User: The target is a transcriptional regulator from Actinomycetes.

Target sequence: MRAGGAPVKERTRDTARDTARSPETLSPELLQEAAGRFGMLAATMRLHMVWVLAQGEQDVSSLAERVGGTVPAVSQHLAKLKLAGLVRSRREGRHQVYVVDDPHVAAIVAQMVAHLQGDPVEAAPVRGLGA

Starting minibinder: SSSDARGRARLLRALRRFFGSRYLPKSLEAALEEVRGKKREIRNFPDLSPEERRRLMERADRLEAALEAEIRRRRAQ

Structure prediction before any mutation:
Amino acid sequence: MRAGGAPVKERTRDTARDTARSPETLSPELLQEAAGRFGMLAATMRLHMVWVLAQGEQDVSSLAERVGGTVPAVSQHLAKLKLAGLVRSRREGRHQVYVVDDPHVAAIVAQMVAHLQGDPVEAAPVRGLGA
Amino acid sequence: SSSDARGRARLLRALRRFFGSRYLPKSLEAALEEVRGKKREIRNFPDLSPEERRRLMERADRLEAALEAEIRRRRAQ
């Protein structure tokens, strides 16, 4: 994403930016996996569910209440997220409890939400844009 | 050898990306059966777009092939 050139004064062994295989490109396999995960998160209900689960485990009923969905719809979205490896479940007594156990998934979603919350729509100072 | 250890480490990382970060397989053969079960679930899941199904199946296919290769390599030793 961010391009960075090394200063000319650096030694020839300046490997601070010497990353893996193709610093300018990513492998097709990695791109496919990443795109697939983002695709699963590109539904408002699933995004909201993952955000809630990143903050603490939930059963289906609690999650449905928090995201404003029905239990059947949330259950289907959970099954889809589980197929994709974005959430995990376990039985606790009579309930299935769901969790986001990958800190990278939690971080991606949390950072997008924090960015959007920390960047309120910039009202231009004047309207044309004032308001 | 060290190349075998690196290969097994990459495989475990791939399994954890696929099944969850706390996944710990009982054996390579058990992991292979879990991947095959997941492939059946993907094929039969009613609410996947064709692109979603394709992507999930491709991940599962790659993992299956890697597990099969590692099982073969271990048996040849």

Advisor: All the structures and binding effects discussed here are predicted by computation, not measured.

User: Tell me whether Phe45Trp affects how the binder binds the target.

Advisor: It seems to: predicted binding weakens. The binder's loop residue Phe45 rests against target Ala79, Lys80 and Leu83. With tryptophan, the binder cannot be placed reliably, perhaps because the larger ring fits poorly.

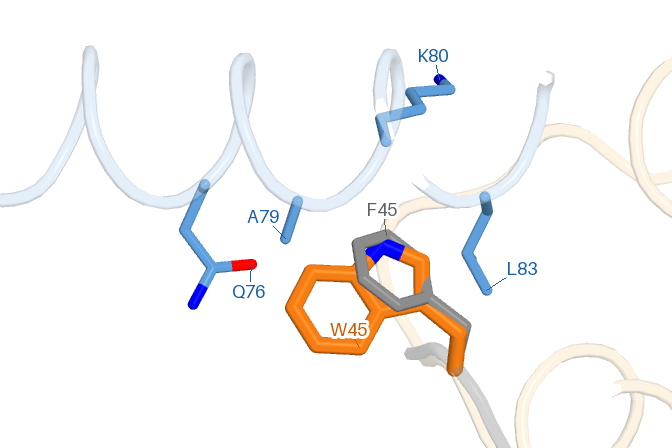
Phe45Trp overlaid on the earlier pose, with the old side chain gray, the new one orange, and target Gln76, Ala79, Lys80 and Leu83 blue. Only one of the repeated predictions is pictured each time, with dashes for its possible hydrogen bonds; a bond that most other predictions lack is treated as absent in the text.

User: Does Lys38Glu undermine what the starting design already does well?

Advisor: Yes, it is predicted to. Lys38, in the binder's second helix, lies against target Leu83. Reversing its charge leaves no dependable model of the complex, so the cause is uncertain.

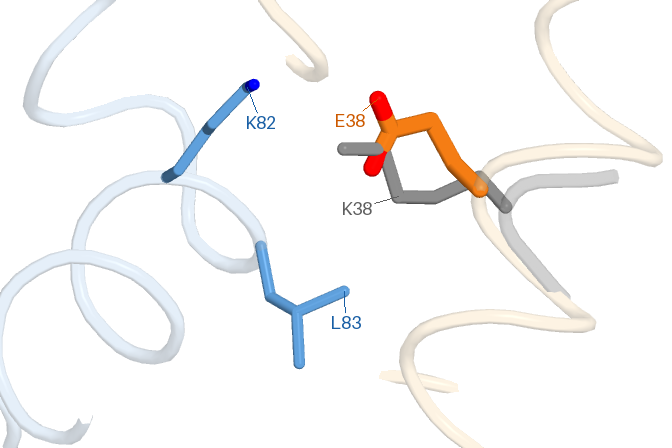
Lys38Glu overlaid on the earlier pose, beside target Lys82 and Leu83.

User: Predict the consequence of Arg62Trp for target engagement.

Advisor: Probably no change. In the binder's third helix, Arg62 touches target Glu29 and hydrogen-bonds to Gln32. Tryptophan keeps only the Glu29 contact. The binder shifts, gaining a hydrogen bond to the target backbone through Lys38 and losing one through Arg55. Arg62 stays.

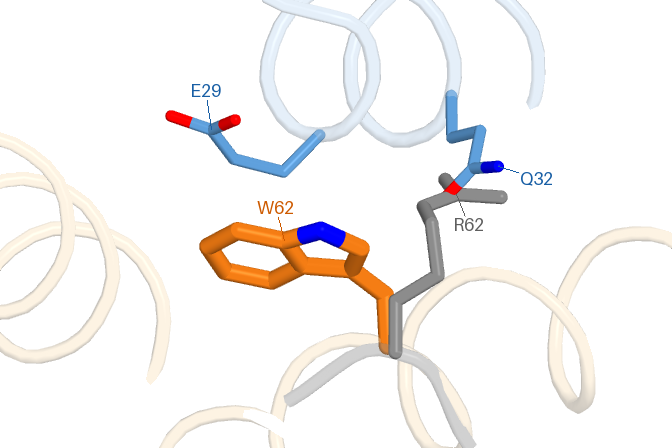
Arg62Trp in the new pose, near target Glu29 and Gln32.

User: Would Phe45Met disrupt binding to the target?

Advisor: Yes, modelled binding is weaker. Replacing the loop's ring with a flexible chain gives no trustworthy placement. Together with the tryptophan mutant, this suggests that target Ala79, Lys80 and Leu83 suit phenylalanine's particular shape.

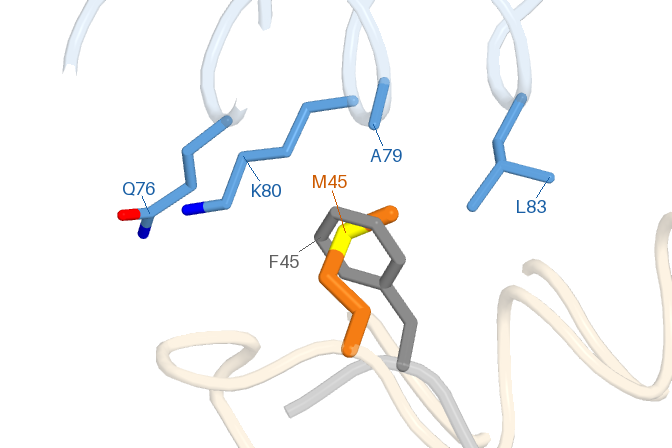
Phe45Met with target Gln76, Ala79, Lys80 and Leu83.

User: Tell me whether Arg55Trp affects binding.

Advisor: It seems to: predicted binding improves greatly. Arg55, in the binder's third helix, hydrogen-bonds to the backbone of target Gln32. Tryptophan keeps that bond and spreads across target Glu33, Gly36, Arg37, Met40 and Ala84. Glycine has no side chain, so Gly36 probably leaves room for the broad ring. This mutant becomes the working design.

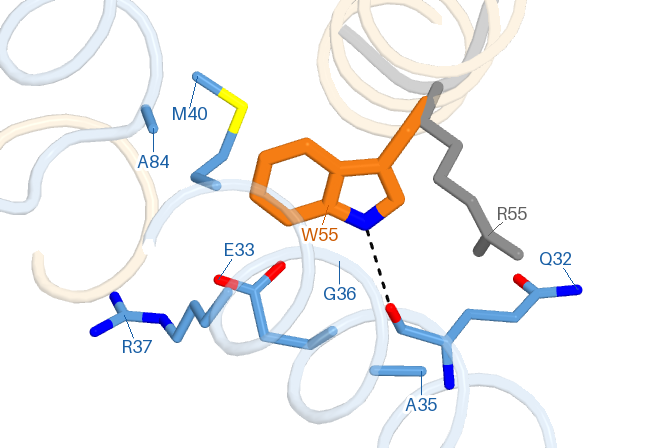
Arg55Trp among target Gln32, Glu33, Gly36, Arg37, Met40 and Ala84.

User: Does Trp55Tyr undermine what the working design does well?

Advisor: Yes, computed binding falls. Tyrosine still covers target Glu33, Gly36 and Met40 and adds a hydrogen bond to Glu33, but loses Arg37, Ala84 and the Gln32 bond. One ring apparently cannot span the patch.

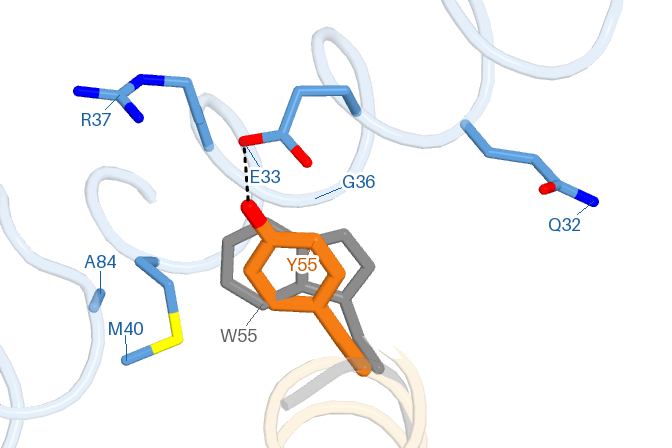
Trp55Tyr among target Gln32, Glu33, Gly36, Arg37, Met40 and Ala84.

User: Predict the consequence of Leu56Tyr for engagement.

Advisor: Much weaker engagement is expected. Leu56, in the binder's third helix, nestles against target Leu83 and Ala84. The mutant has no reliable bound arrangement, suggesting that this nonpolar spot cannot accommodate a bulky ring with a polar tip.

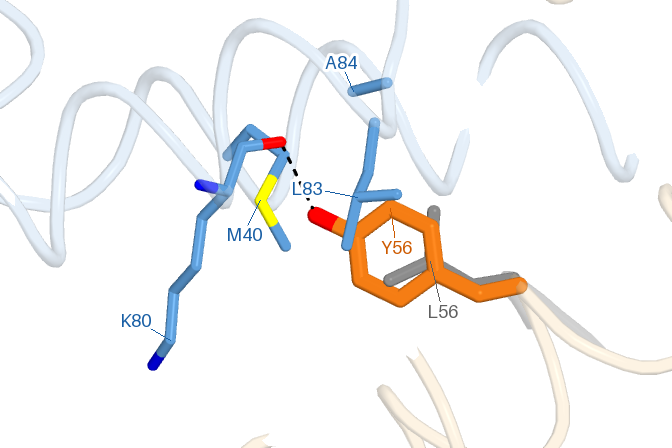
Leu56Tyr with target Met40, Lys80, Leu83 and Ala84.

User: Would Phe18Met disrupt binding?

Advisor: No, it enhances predicted binding. In the binder's first helix, both side chains only graze target Leu83, Ala84 and Gly85, so direct contacts don't explain the gain. Elsewhere, binder Lys38 gains a hydrogen bond to the target's Leu83 backbone, while binder Phe45 loses contact with target Gln76. Methionine may let the helices settle differently. Met18 joins Trp55 in the working design.

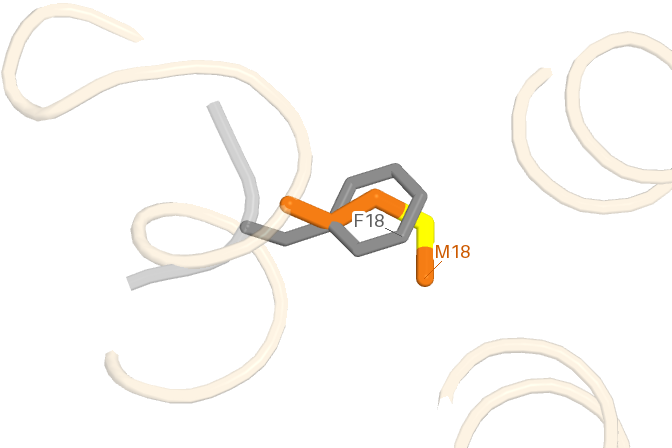
Phe18Met, with no target residue close enough to draw.

User: Tell me whether Arg17Ala affects binding.

Advisor: It doesn't appear to in the predictions. This first-helix binder position loses its contact with target Glu33, and binder Trp55 slips off target Ala84. The hydrogen bond to target Arg37 survives because it uses the binder's backbone. The mutation is not kept.

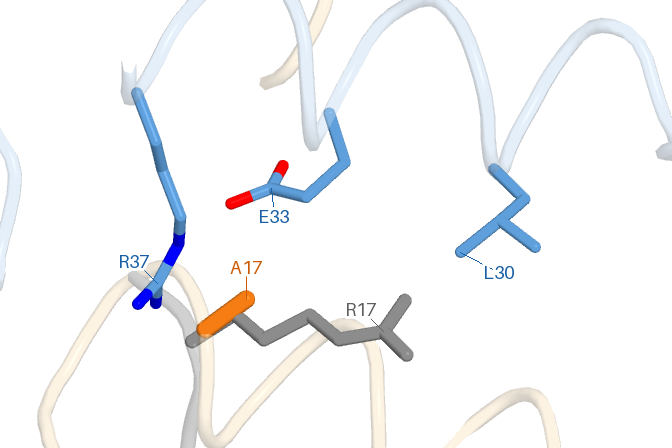
Arg17Ala near target Leu30, Glu33 and Arg37.

User: Does Arg59Pro undermine the working design?

Advisor: Yes, predicted binding drops sharply. Arg59, in the binder's third helix, forms a salt bridge with target Glu33 and a hydrogen bond to the Ala84 backbone, despite the target's positive Arg37 nearby. Proline loses both, and binder Trp55 loses its hold on target Gln32 and Arg37. Lacking a backbone NH, proline may also distort the helix.

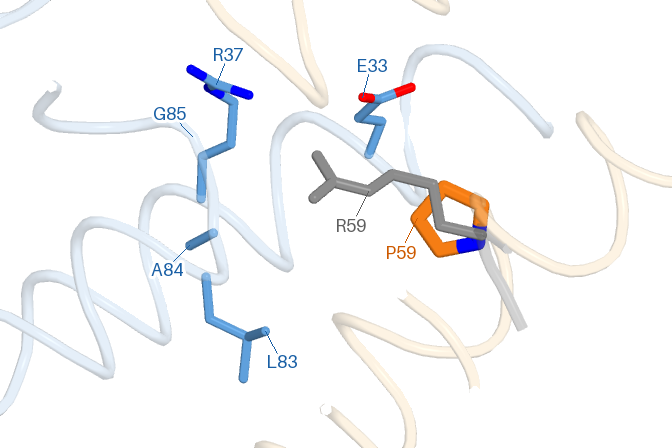
Arg59Pro with target Glu33, Arg37, Leu83, Ala84 and Gly85.

User: Predict the consequence of Arg17Lys for engagement.

Advisor: No change is expected. Like arginine, lysine leans on target Glu33 while its backbone bonds to target Arg37. With alanine also tolerated, the side chain seems to matter little. Arg17 stays.

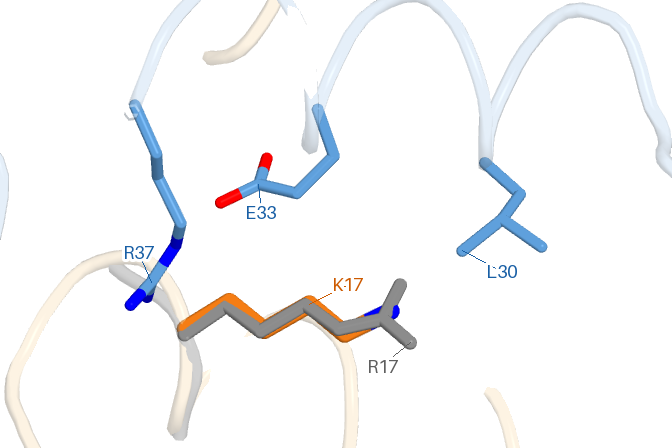
Arg17Lys near target Leu30, Glu33 and Arg37.

User: Would Trp55Glu disrupt binding?

Advisor: Yes, modelled binding is severely disrupted. Of tryptophan's broad patch, glutamate touches only target Gln32, and binder Arg59 loses its bond to target Ala84. Lost coverage is the likely cause, possibly worsened by repulsion from target Glu33.

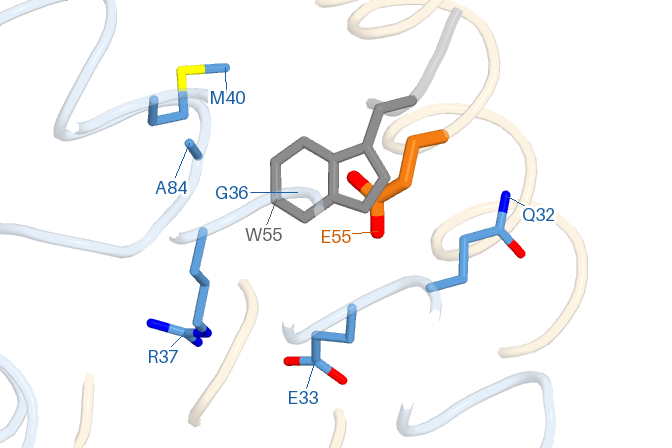
Trp55Glu among target Gln32, Glu33, Gly36, Arg37, Met40 and Ala84.

User: Tell me whether Met18Tyr affects binding.

Advisor: It seems to: predicted binding weakens greatly. Methionine skims the target, whereas tyrosine makes no lasting contact. The binder shifts, and its Lys38 and Leu48 both lose their interactions with target Leu83. Since phenylalanine also trails methionine, a rigid ring here may hinder the binder's seating, with the hydroxyl adding strain.

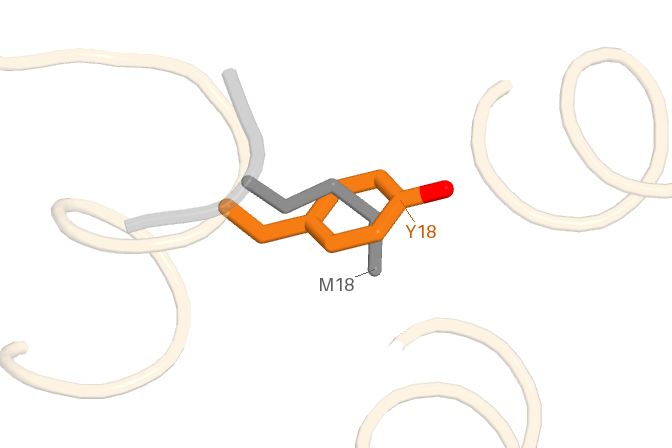
Met18Tyr in the new pose, with no target residue close enough to draw.

User: Does Lys38Ala undermine what the working design does well?

Advisor: Yes, the computed loss is large. Alanine cannot make lysine's hydrogen bond to the target's Leu83 backbone. Binder Ser21 and Asp47 also lose bonds to target Asp101 and Gln76, respectively, and new contacts from binder Phe45 and Arg59 apparently don't compensate. Glutamate cannot donate lysine's bond either.

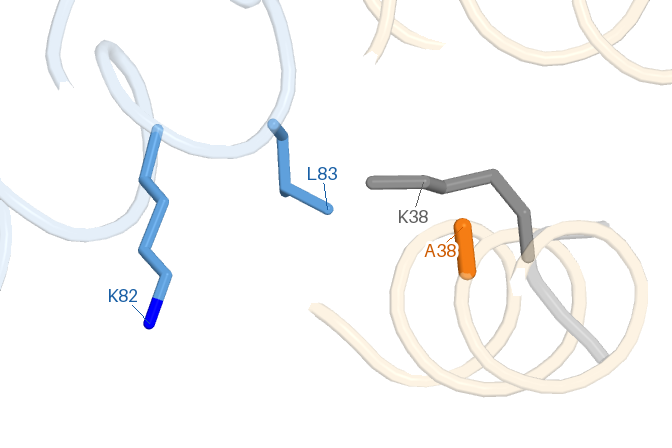
Lys38Ala beside target Lys82 and Leu83.

User: Predict the consequence of Arg22Thr for engagement.

Advisor: Engagement is expected to be far weaker. The binder's loop residue Arg22 lies against target Arg88 despite their like charges. Threonine instead bonds to the backbone of target Ser89, and binder Ser21 loses its hydrogen bonds to target Asp101. The short, branched side chain may draw the loop out of position.

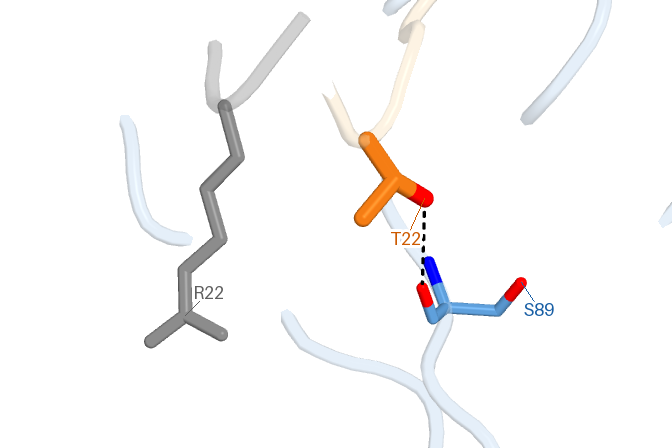
Arg22Thr in the new pose, beside target Ser89.

User: Would Ile42Phe disrupt binding?

Advisor: Yes, predicted binding suffers badly. Both residues reach target Leu83 from the binder's second helix, but with phenylalanine, binder Arg17 and Lys38 lose their hydrogen bonds to target Arg37 and Leu83, respectively. The ring may act as a wedge.

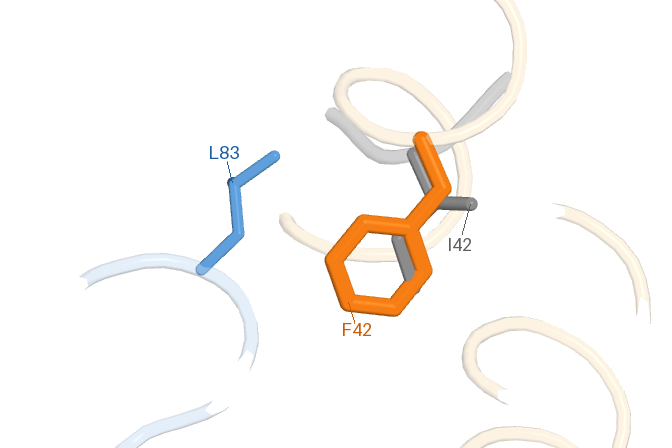
Ile42Phe beside target Leu83.

User: Tell me whether Arg22Lys affects binding.

Advisor: It doesn't appear to: computed binding holds steady. Lysine preserves the loop's contact with target Arg88. Set against threonine, this suggests that a long side chain matters here. Arg22 stays.

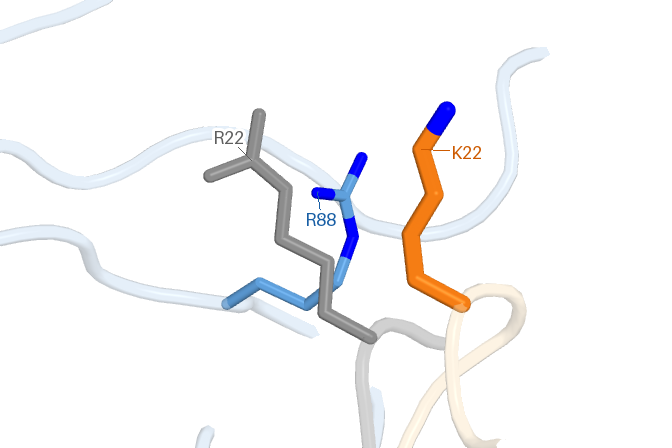
Arg22Lys beside target Arg88.

User: Does Glu41Ile undermine the working design?

Advisor: No, it is predicted to keep pace. Glu41, in the binder's second helix, rests on target Leu83, which isoleucine only brushes. Binder Asp47 and Leu48 also lose packing against target Gln76 and Leu83, respectively. The contacts don't explain why this is tolerated, and the mutation is not kept.

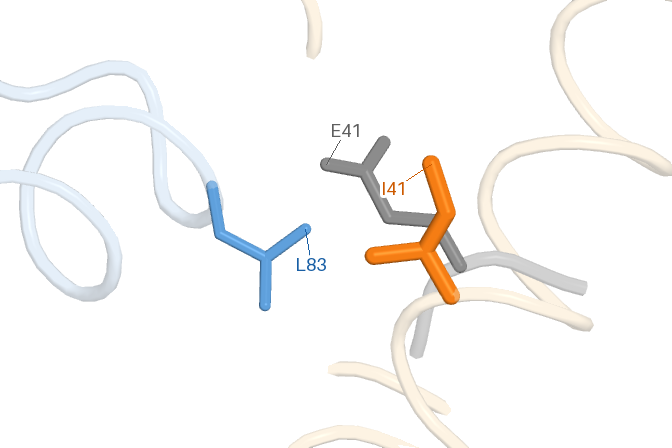
Glu41Ile beside target Leu83.

User: Which design comes out best overall?

Advisor: The one carrying Phe18Met and Arg55Trp. It is predicted to bind far better than the starting design, and its interface is modelled with confidence.

Final sequence: SSSDARGRARLLRALRRMFGSRYLPKSLEAALEEVRGKKREIRNFPDLSPEERRWLMERADRLEAALEAEIRRRRAQ

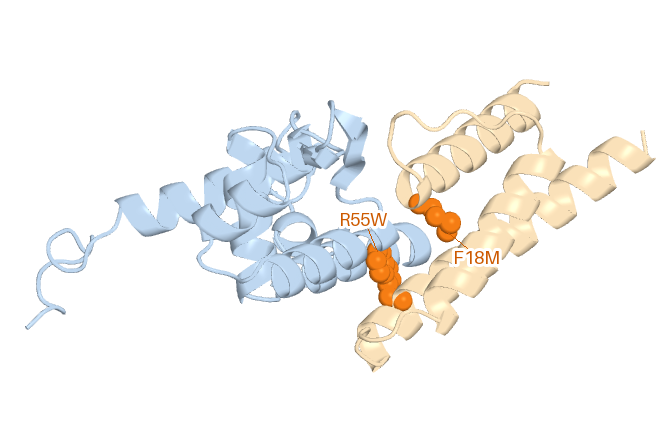
The final complex, with the target pale blue, the binder pale orange, and binder Met18 and Trp55 as orange spheres.

User: What does this target want from a binder?

Advisor: The predictions favor tryptophan at binder position 55, covering the target helix around Gly36 while bonding to its Gln32 backbone. Around target Leu83, they favor closely fitted nonpolar side chains: binder Ile42, Phe45 and Leu56. Binder Lys38 and Arg59 add hydrogen bonds to the target backbone there, with Arg59 also pairing with target Glu33. Binder Glu52 forms salt bridges with target Arg46 and Lys80, though no mutant tests their worth.

At the edges, the predictions favor flexible methionine at binder position 18 and a long arginine or lysine at 22, while 17, 41 and 62 tolerate the substitutions tried. They argue against aromatic rings at 18, 42 and 56, smaller or acidic residues at 38 and 55, tryptophan or methionine at 45, threonine at 22, and proline at 59.